# Designing a minibinder against a viral A-type inclusion protein

The target was a viral A-type inclusion protein from Cytophagia, possibly just one domain of it.

Target sequence: MKHLFFFFAVSVLIVNQGCNNKAEHDHHETEVSSDANGALYDEVMKIHDEVMPKMNDLYKTKEALKKQIADTPNITEEKRKELEDKISKIEAASKSMMVWMREFNPPADSLGDVVVKEYLEDQLETVKKVKENILEVMPAEKN

Starting binder sequence: SDDDDDDEIIDRFFELIAEFLENDDDDAFEEALQFAVEVAKKNPKLRRQFLFMARYILQKKEEK

Predicted structure:
Amino acid sequence: MKHLFFFFAVSVLIVNQGCNNKAEHDHHETEVSSDANGALYDEVMKIHDEVMPKMNDLYKTKEALKKQIADTPNITEEKRKELEDKISKIEAASKSMMVWMREFNPPADSLGDVVVKEYLEDQLETVKKVKENILEVMPAEKN
Amino acid sequence: SDDDDDDEIIDRFFELIAEFLENDDDDAFEEALQFAVEVAKKNPKLRRQFLFMARYILQKKEEK
């Protein structure tokens, strides 16, 4: 049943980001190359899905740091700035993921399998860099 | 600044999704999904991000 779930999610994204559906039904050549581009798309989405729980962890860490500042009335200025700097770095890393999701927009299949492949390969590298940014600000061993 | 309202929407989403992930509750799942879909429908600036998030929520529910 994973195939039905993936097709639903892919179709929703494609419809909202472009009109890929009209060309796919008329061009059988996409079947041979669409499996390879489908695998690239799945690889990009796998990294996105690996990052999403880390985003939730960063949100919880940010909230805990805010609470620590609020719960420490004697906090030194040095300690408060340390915690605020950590919060700021978490917010910047989280924003890089939000920006990536906003900008991710695969070209229409009608533009050709090579155009789509090159875009997805570029986006695979880009989303890996986003993952690295997230890992650098996570607490403990992920840094 | 202009980004403050967007930041509040994003923070509220992560509050809702944390409740879903921690409690494994169908009501929390439905609330998080409905929130993501409503943001995507009403806010063109955040639409793509919240469609990704809606897909993620559906995927996470299937894993449970």

All structures were computed rather than measured, and each replacement's effect was inferred from the predicted interface.

## I10->D

I10->D, in the binder's first helix, was predicted to be harmful. The aspartate still lay against target M98, while binder F14 gained contact with that methionine and binder R48 lost its packing against target R102. A carboxylate is probably a poor substitute for isoleucine beside a greasy methionine.

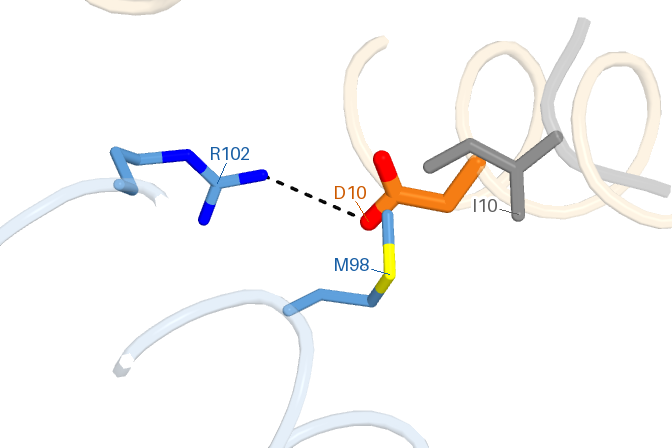
I10->D near target M98 and R102, with the old side chain gray, the new one orange and target residues blue. The close-ups each come from a single predicted structure, whose polar contacts are dashed; the text goes by what most predictions agree on, which may be fewer bonds.

## F52->W and R55->T

Together, F52->W and R55->T in the third helix were predicted to be harmful. F52 had nestled among target M45, H48, W100, M101 and F104, while R55 leaned on target M45 and formed a salt bridge with D49. The new design could not be placed reliably, so crowding by tryptophan and loss of the positive charge both remained possible causes.

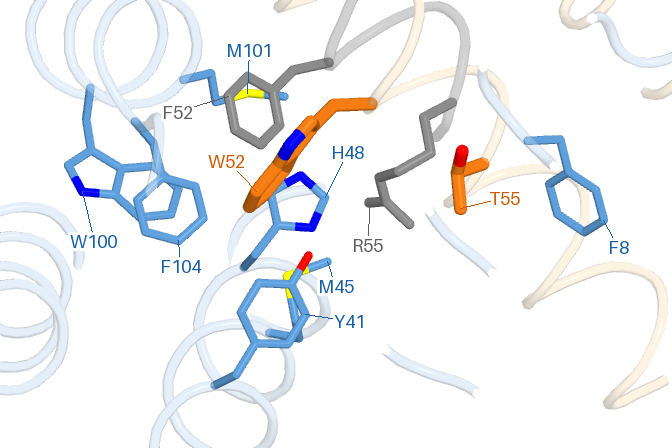
F52->W and R55->T with target residues including M45, H48, W100, M101 and F104.

## I10->M and E62->D

Pairing I10->M with E62->D was predicted to be very harmful, and no dependable binding geometry emerged. I10 had rested on target M98, whereas E62, late in the third helix, had no consistent partner. That cast suspicion on trading a branched side chain for a longer, flexible one, though neither replacement was tried alone.

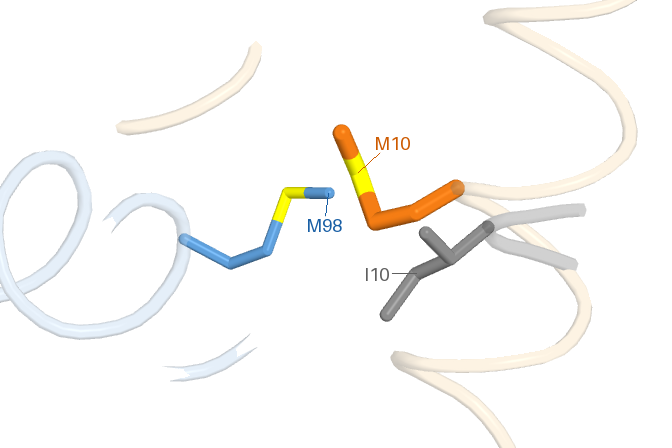
I10->M beside target M98.

## A18->S and Q49->E

A18->S in the first helix and Q49->E in the third were predicted to be helpful. Alanine had only grazed target N56, but serine hydrogen-bonded to it. Glutamate kept glutamine's packing against target M98, M101 and R102 and added a salt bridge to R102. Binder Y56 also reached target H48. Either new polar interaction could have contributed, and both replacements were carried forward in the best design so far.

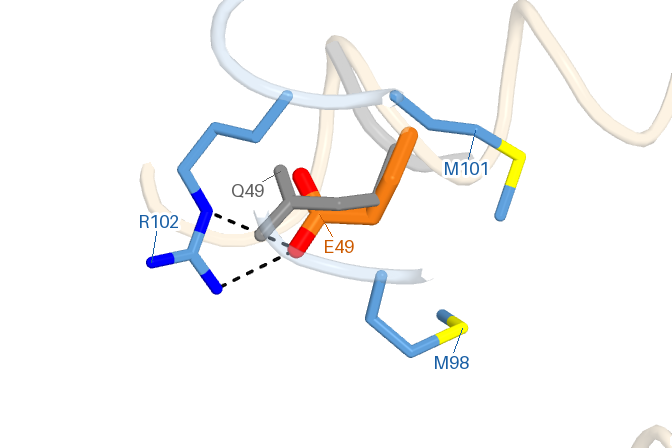
Q49->E with target M98, M101 and R102.

## S18->T, L46->D, E49->K and L58->M

The combination of S18->T, L46->D, E49->K and L58->M was predicted to be harmful. Threonine kept the hydrogen bond to target N56, aspartate stayed at the fringe of target R102, and methionine found target V10. Lysine, however, put a positive charge beside R102 where a salt bridge had been. The binder shifted, and its M53 lost contact with target M52, M98 and M101. The charge reversal was a plausible cause, though not an isolated one.

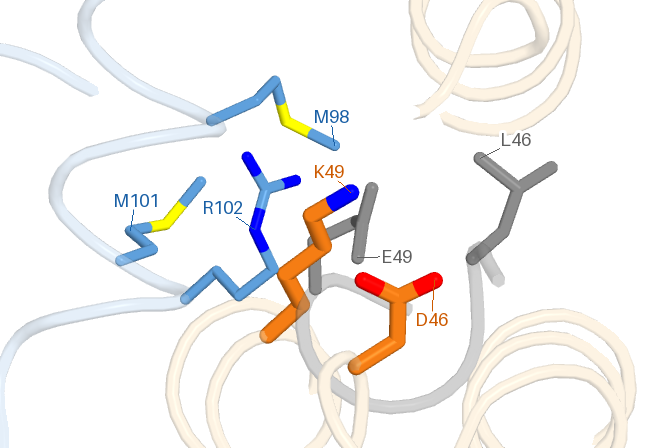
E49->K and L46->D with target M98, M101 and R102.

## L58->F

L58->F, in the third helix, was predicted to be harmless. Neither leucine nor phenylalanine engaged the target consistently, so the ring apparently had nothing to add, and it was not kept.

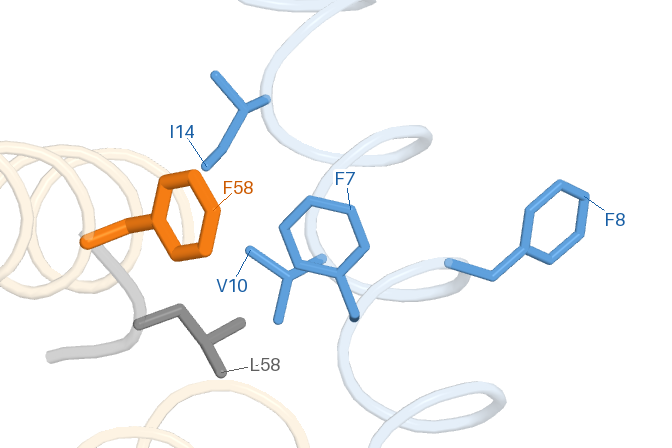
L58->F with target F7, F8, V10 and I14.

## R55->Y

The prediction for R55->Y was that it would be harmful. Arginine had lain against target M45, hydrogen-bonded to H48 and paired with D49. Tyrosine gave all this up for target F5 and A9, and binder L51 also met F5. These contacts with the target's hydrophobic N-terminal stretch apparently could not make up for a long, positive side chain beside D49.

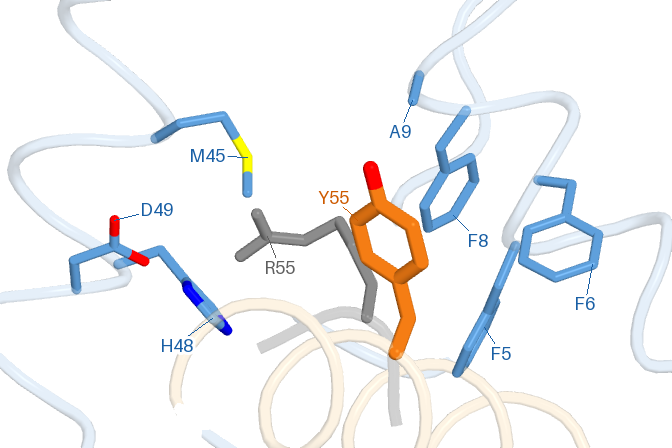
R55->Y with target residues including F5, A9, M45, H48 and D49.

## F52->P

On its own, F52->P was predicted to be very harmful, leaving the binder without a credible position on the target. Proline removed the ring that had filled the pocket around target M45, M101 and F104. Lacking a backbone amide hydrogen, it probably disturbed the third helix as well.

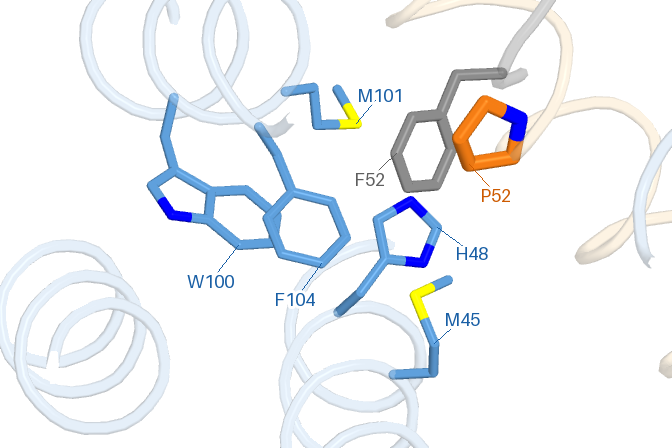
F52->P with target M45, H48, W100, M101 and F104.

## L46->F

L46->F, in the third helix, was also predicted to be harmful. Both side chains merely brushed target R102, and the contacts did not explain the result.

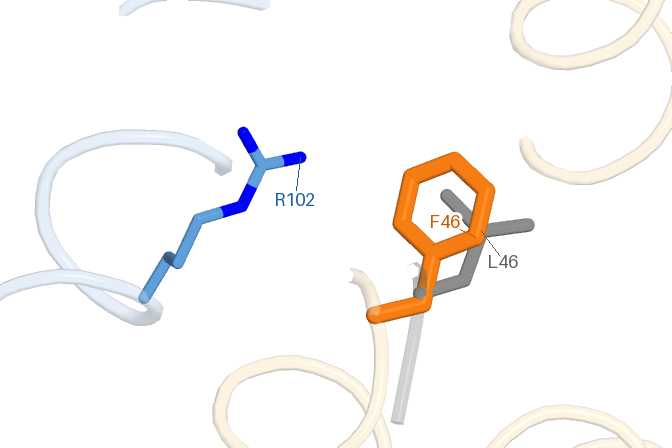
L46->F near target R102.

## F14->Y and R55->H

Making F14->Y and R55->H together was predicted to be very harmful. In the first helix, F14 had sat among target M52, M55, N56 and Y59. Tyrosine kept M55 and Y59 but turned to target M98 and hydrogen-bonded to the backbone of S94, and binder S18 lost its hydrogen bond to N56. Histidine kept none of arginine's contacts with target M45, H48 and D49. Both helices lost interactions, so neither replacement could be blamed alone.

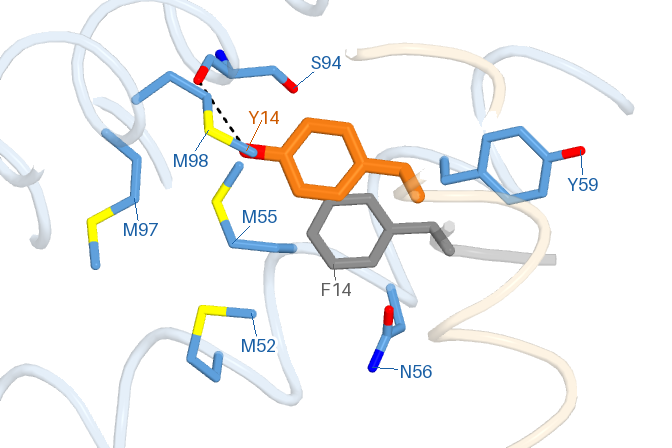
F14->Y with target residues including M52, M55, N56, Y59, S94 and M98.

## F52->Q

F52->Q was predicted to be harmful. Of phenylalanine's partners, glutamine retained only target M101, and binder R48 lost a hydrogen bond to the backbone of target F104. New salt bridges, from binder D3 to target K95 and binder D6 to target R102, did not compensate. A polar amide seemed ill suited to this largely hydrophobic pocket.

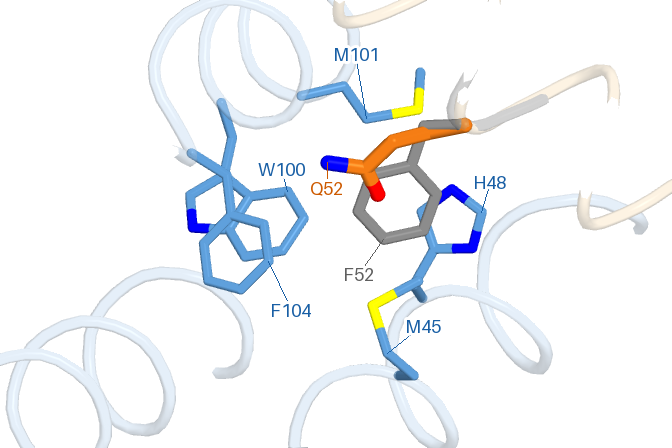
F52->Q with target M45, H48, W100, M101 and F104, the old binder overlaid on the new pose.

## F50->I, Y56->L, Q59->M and E62->K

F50->I, Y56->L, Q59->M and E62->K, all in the third helix, were jointly predicted to be harmful. Tyrosine had covered target H48, D49 and M52, whereas leucine met M52 and P53. Methionine settled against target D49, isoleucine lost phenylalanine's faint contact with target M98, and position 62 remained unengaged. The binder moved, costing its F52 the contact with target W100 and its R55 the hydrogen bond to H48. Losing tyrosine's broad face may have mattered, but this was not tested separately.

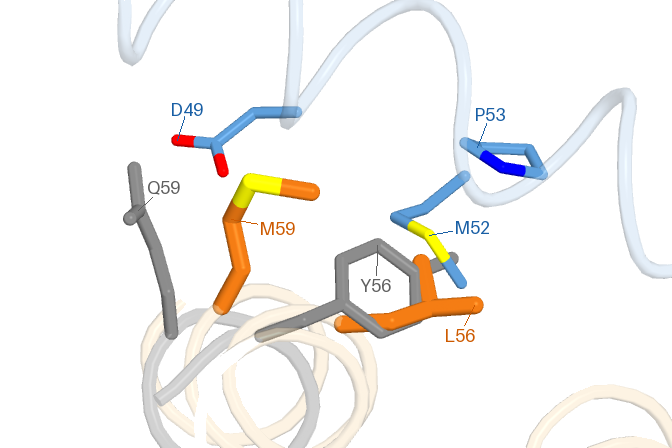
Y56->L and Q59->M with target D49, M52 and P53, the old binder overlaid on the new pose.

## R48->D and F52->G

R48->D with F52->G was predicted to be very harmful, and the modelled complex was too uncertain to interpret. R48 had lain along target R102 and N105 and hydrogen-bonded to the backbone of R102 and F104. Aspartate is too short and oppositely charged to mimic that, while glycine would leave the neighbouring pocket empty and could loosen the helix.

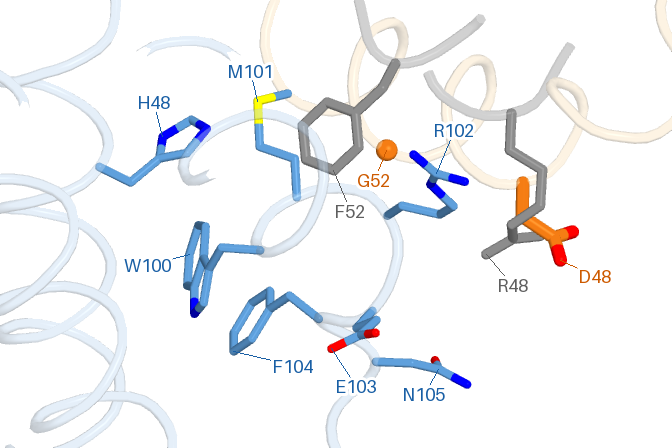
F52->G and R48->D with target H48 and the stretch from W100 to N105.

## F52->L

F52->L was predicted to be helpful. Leucine kept contact with target M45, M101 and F104 but not H48 or W100. Binder Y56 exchanged target H48 for P53, while binder R48 and R55 lost hydrogen bonds to the F104 backbone and H48, respectively. The contacts alone did not explain the gain, but a smaller, helix-friendly hydrophobe may have fitted more comfortably. This became the best design so far.

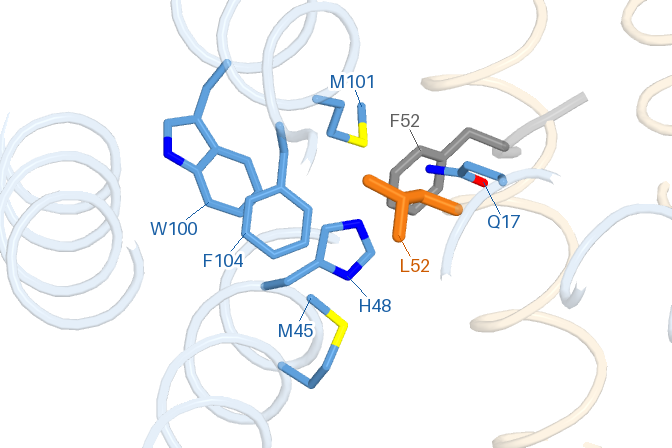
F52->L with target residues including M45, H48, W100, M101 and F104.

## I10->W, E22->H, R47->M and L51->F

The set I10->W, E22->H, R47->M and L51->F was predicted to be very harmful. Beforehand, I10 had touched target M98, E22 had paired with target K60, L51 had rested on target L13, and R47 had no regular partner. No trustworthy arrangement was found afterwards. Added bulk at 10 or 51 and the missing acid at 22 were all possible causes.

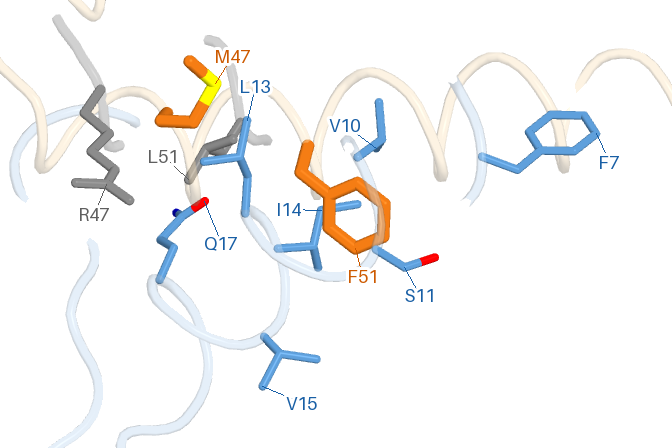
L51->F and R47->M with target residues including V10, L13, I14 and Q17, the variant overlaid on the earlier design's pose.

## L46->E and L51->Y

Combined, L46->E and L51->Y were predicted to be very harmful. Glutamate stayed marginal to target R102, while tyrosine gave up leucine's contact with target L13 and only skimmed I14. Binder R47 came close to the like-charged R102, binder K45 lost its backbone hydrogen bond to that residue, and binder D11 left target Y59. The disturbance thus reached beyond the replaced positions, with no clear single source.

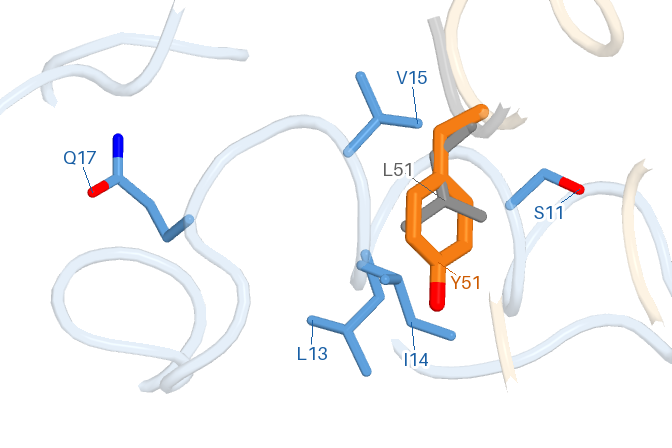
L51->Y with target S11, L13, I14, V15 and Q17.

## D5->E, D6->E, E22->D and Q59->L

D5->E, D6->E, E22->D and Q59->L were predicted to be helpful as a group. Near the start of the first helix, E6 formed a salt bridge with target R102, which the shorter aspartate had scarcely reached, while E5 stayed free. D22 preserved the pairing with target K60, and L59 came lightly against target D49. Binder K45 also lay against R102, despite their like charges. The longer reach at position 6 was an attractive but unproven explanation, and the whole set entered the best design so far.

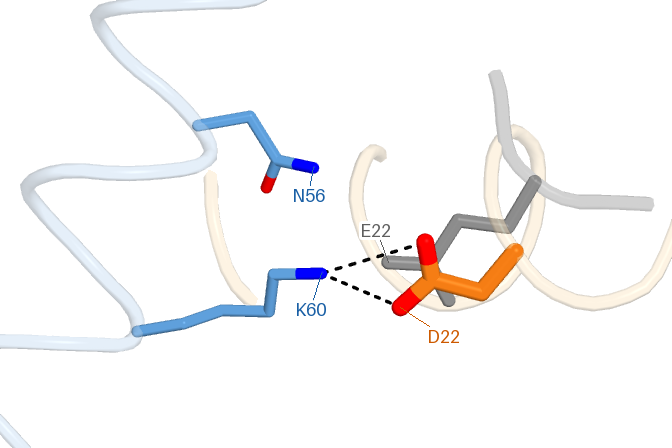
E22->D with target N56 and K60.

## D3->E

D3->E, at the tip of the first helix, was predicted to be harmless. Glutamate formed a salt bridge with target K95, where aspartate had no stable partner. Such a peripheral pair is probably worth little in water, and the replacement was not adopted.

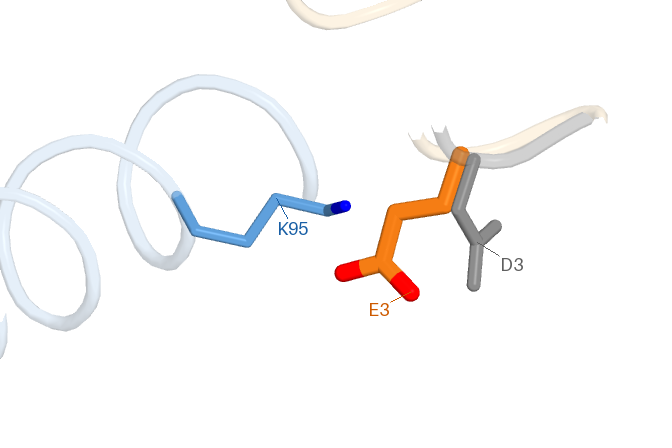
D3->E near target K95.

## E8->R

Reversing a first-helix charge with E8->R was likewise predicted to be harmless. Neither residue held on to the target, although binder L51 gained contact with target Q17. Position 8 seemed indifferent to the swap, and glutamate stayed.

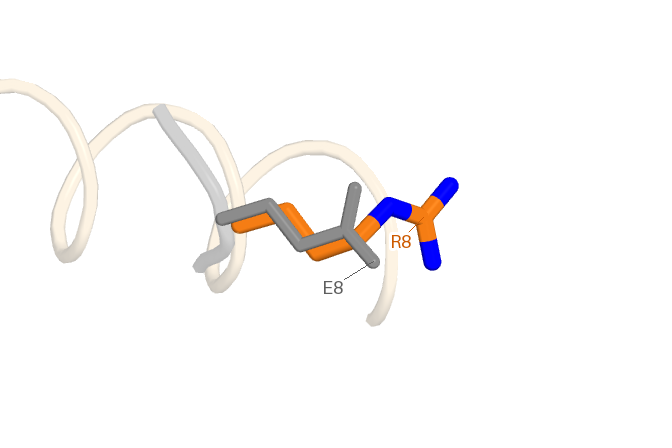
E8->R, with no target residue close enough to draw.

## The final design

The best design overall carried D5->E, D6->E, A18->S, E22->D, Q49->E, F52->L and Q59->L. Its interface was confidently modelled and predicted to be far better than that of the starting binder.

Final binder sequence: SDDDEEDEIIDRFFELISEFLDNDDDDAFEEALQFAVEVAKKNPKLRREFLLMARYILLKKEEK

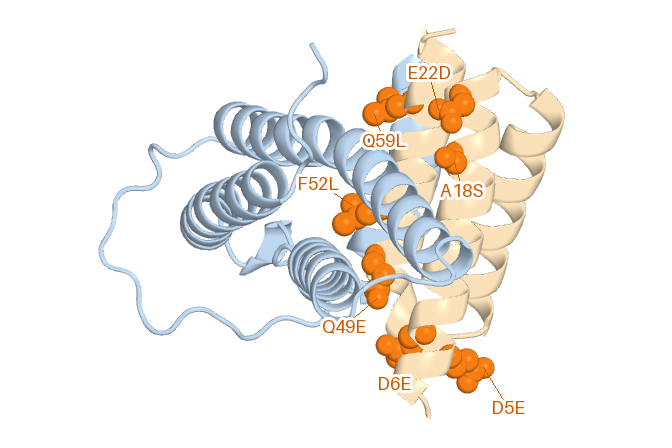
The final complex, with the target pale blue, the binder pale orange and side chains that differ from the start as orange spheres.

## What this target wants from a binder

The predictions favored hydrophobic side chains against a methionine-rich surface. Binder position 52, facing target M45 and M101, did best with leucine, ahead of phenylalanine, while glutamine and especially proline were unfavorable. Binder I10 covered target M98, F14 met target M52, M55, N56 and Y59, M53 lay against target M52, M98 and M101, and Y56 spanned target D49, M52 and P53.

Around that core, the predictions favored complementary polar groups: binder R55 for target D49, glutamates at 6 and 49 for target R102, an acid at 22 for target K60, and serine at 18 for target N56. Apart from R55, their support came from combined replacements. Binder D11 paired with target K62, and R48 held the backbone of target R102.

The replacements to avoid on their own evidence, besides those at 52, were aspartate at 10, phenylalanine at 46 and tyrosine at 55. Tyrosine at 14, lysine at 49, aromatics at 51, and tryptophan or glycine at 52 were suspect but appeared only in combinations. The replacements tried at 3, 8 and 58 were predicted to make little difference, even when one added a salt bridge.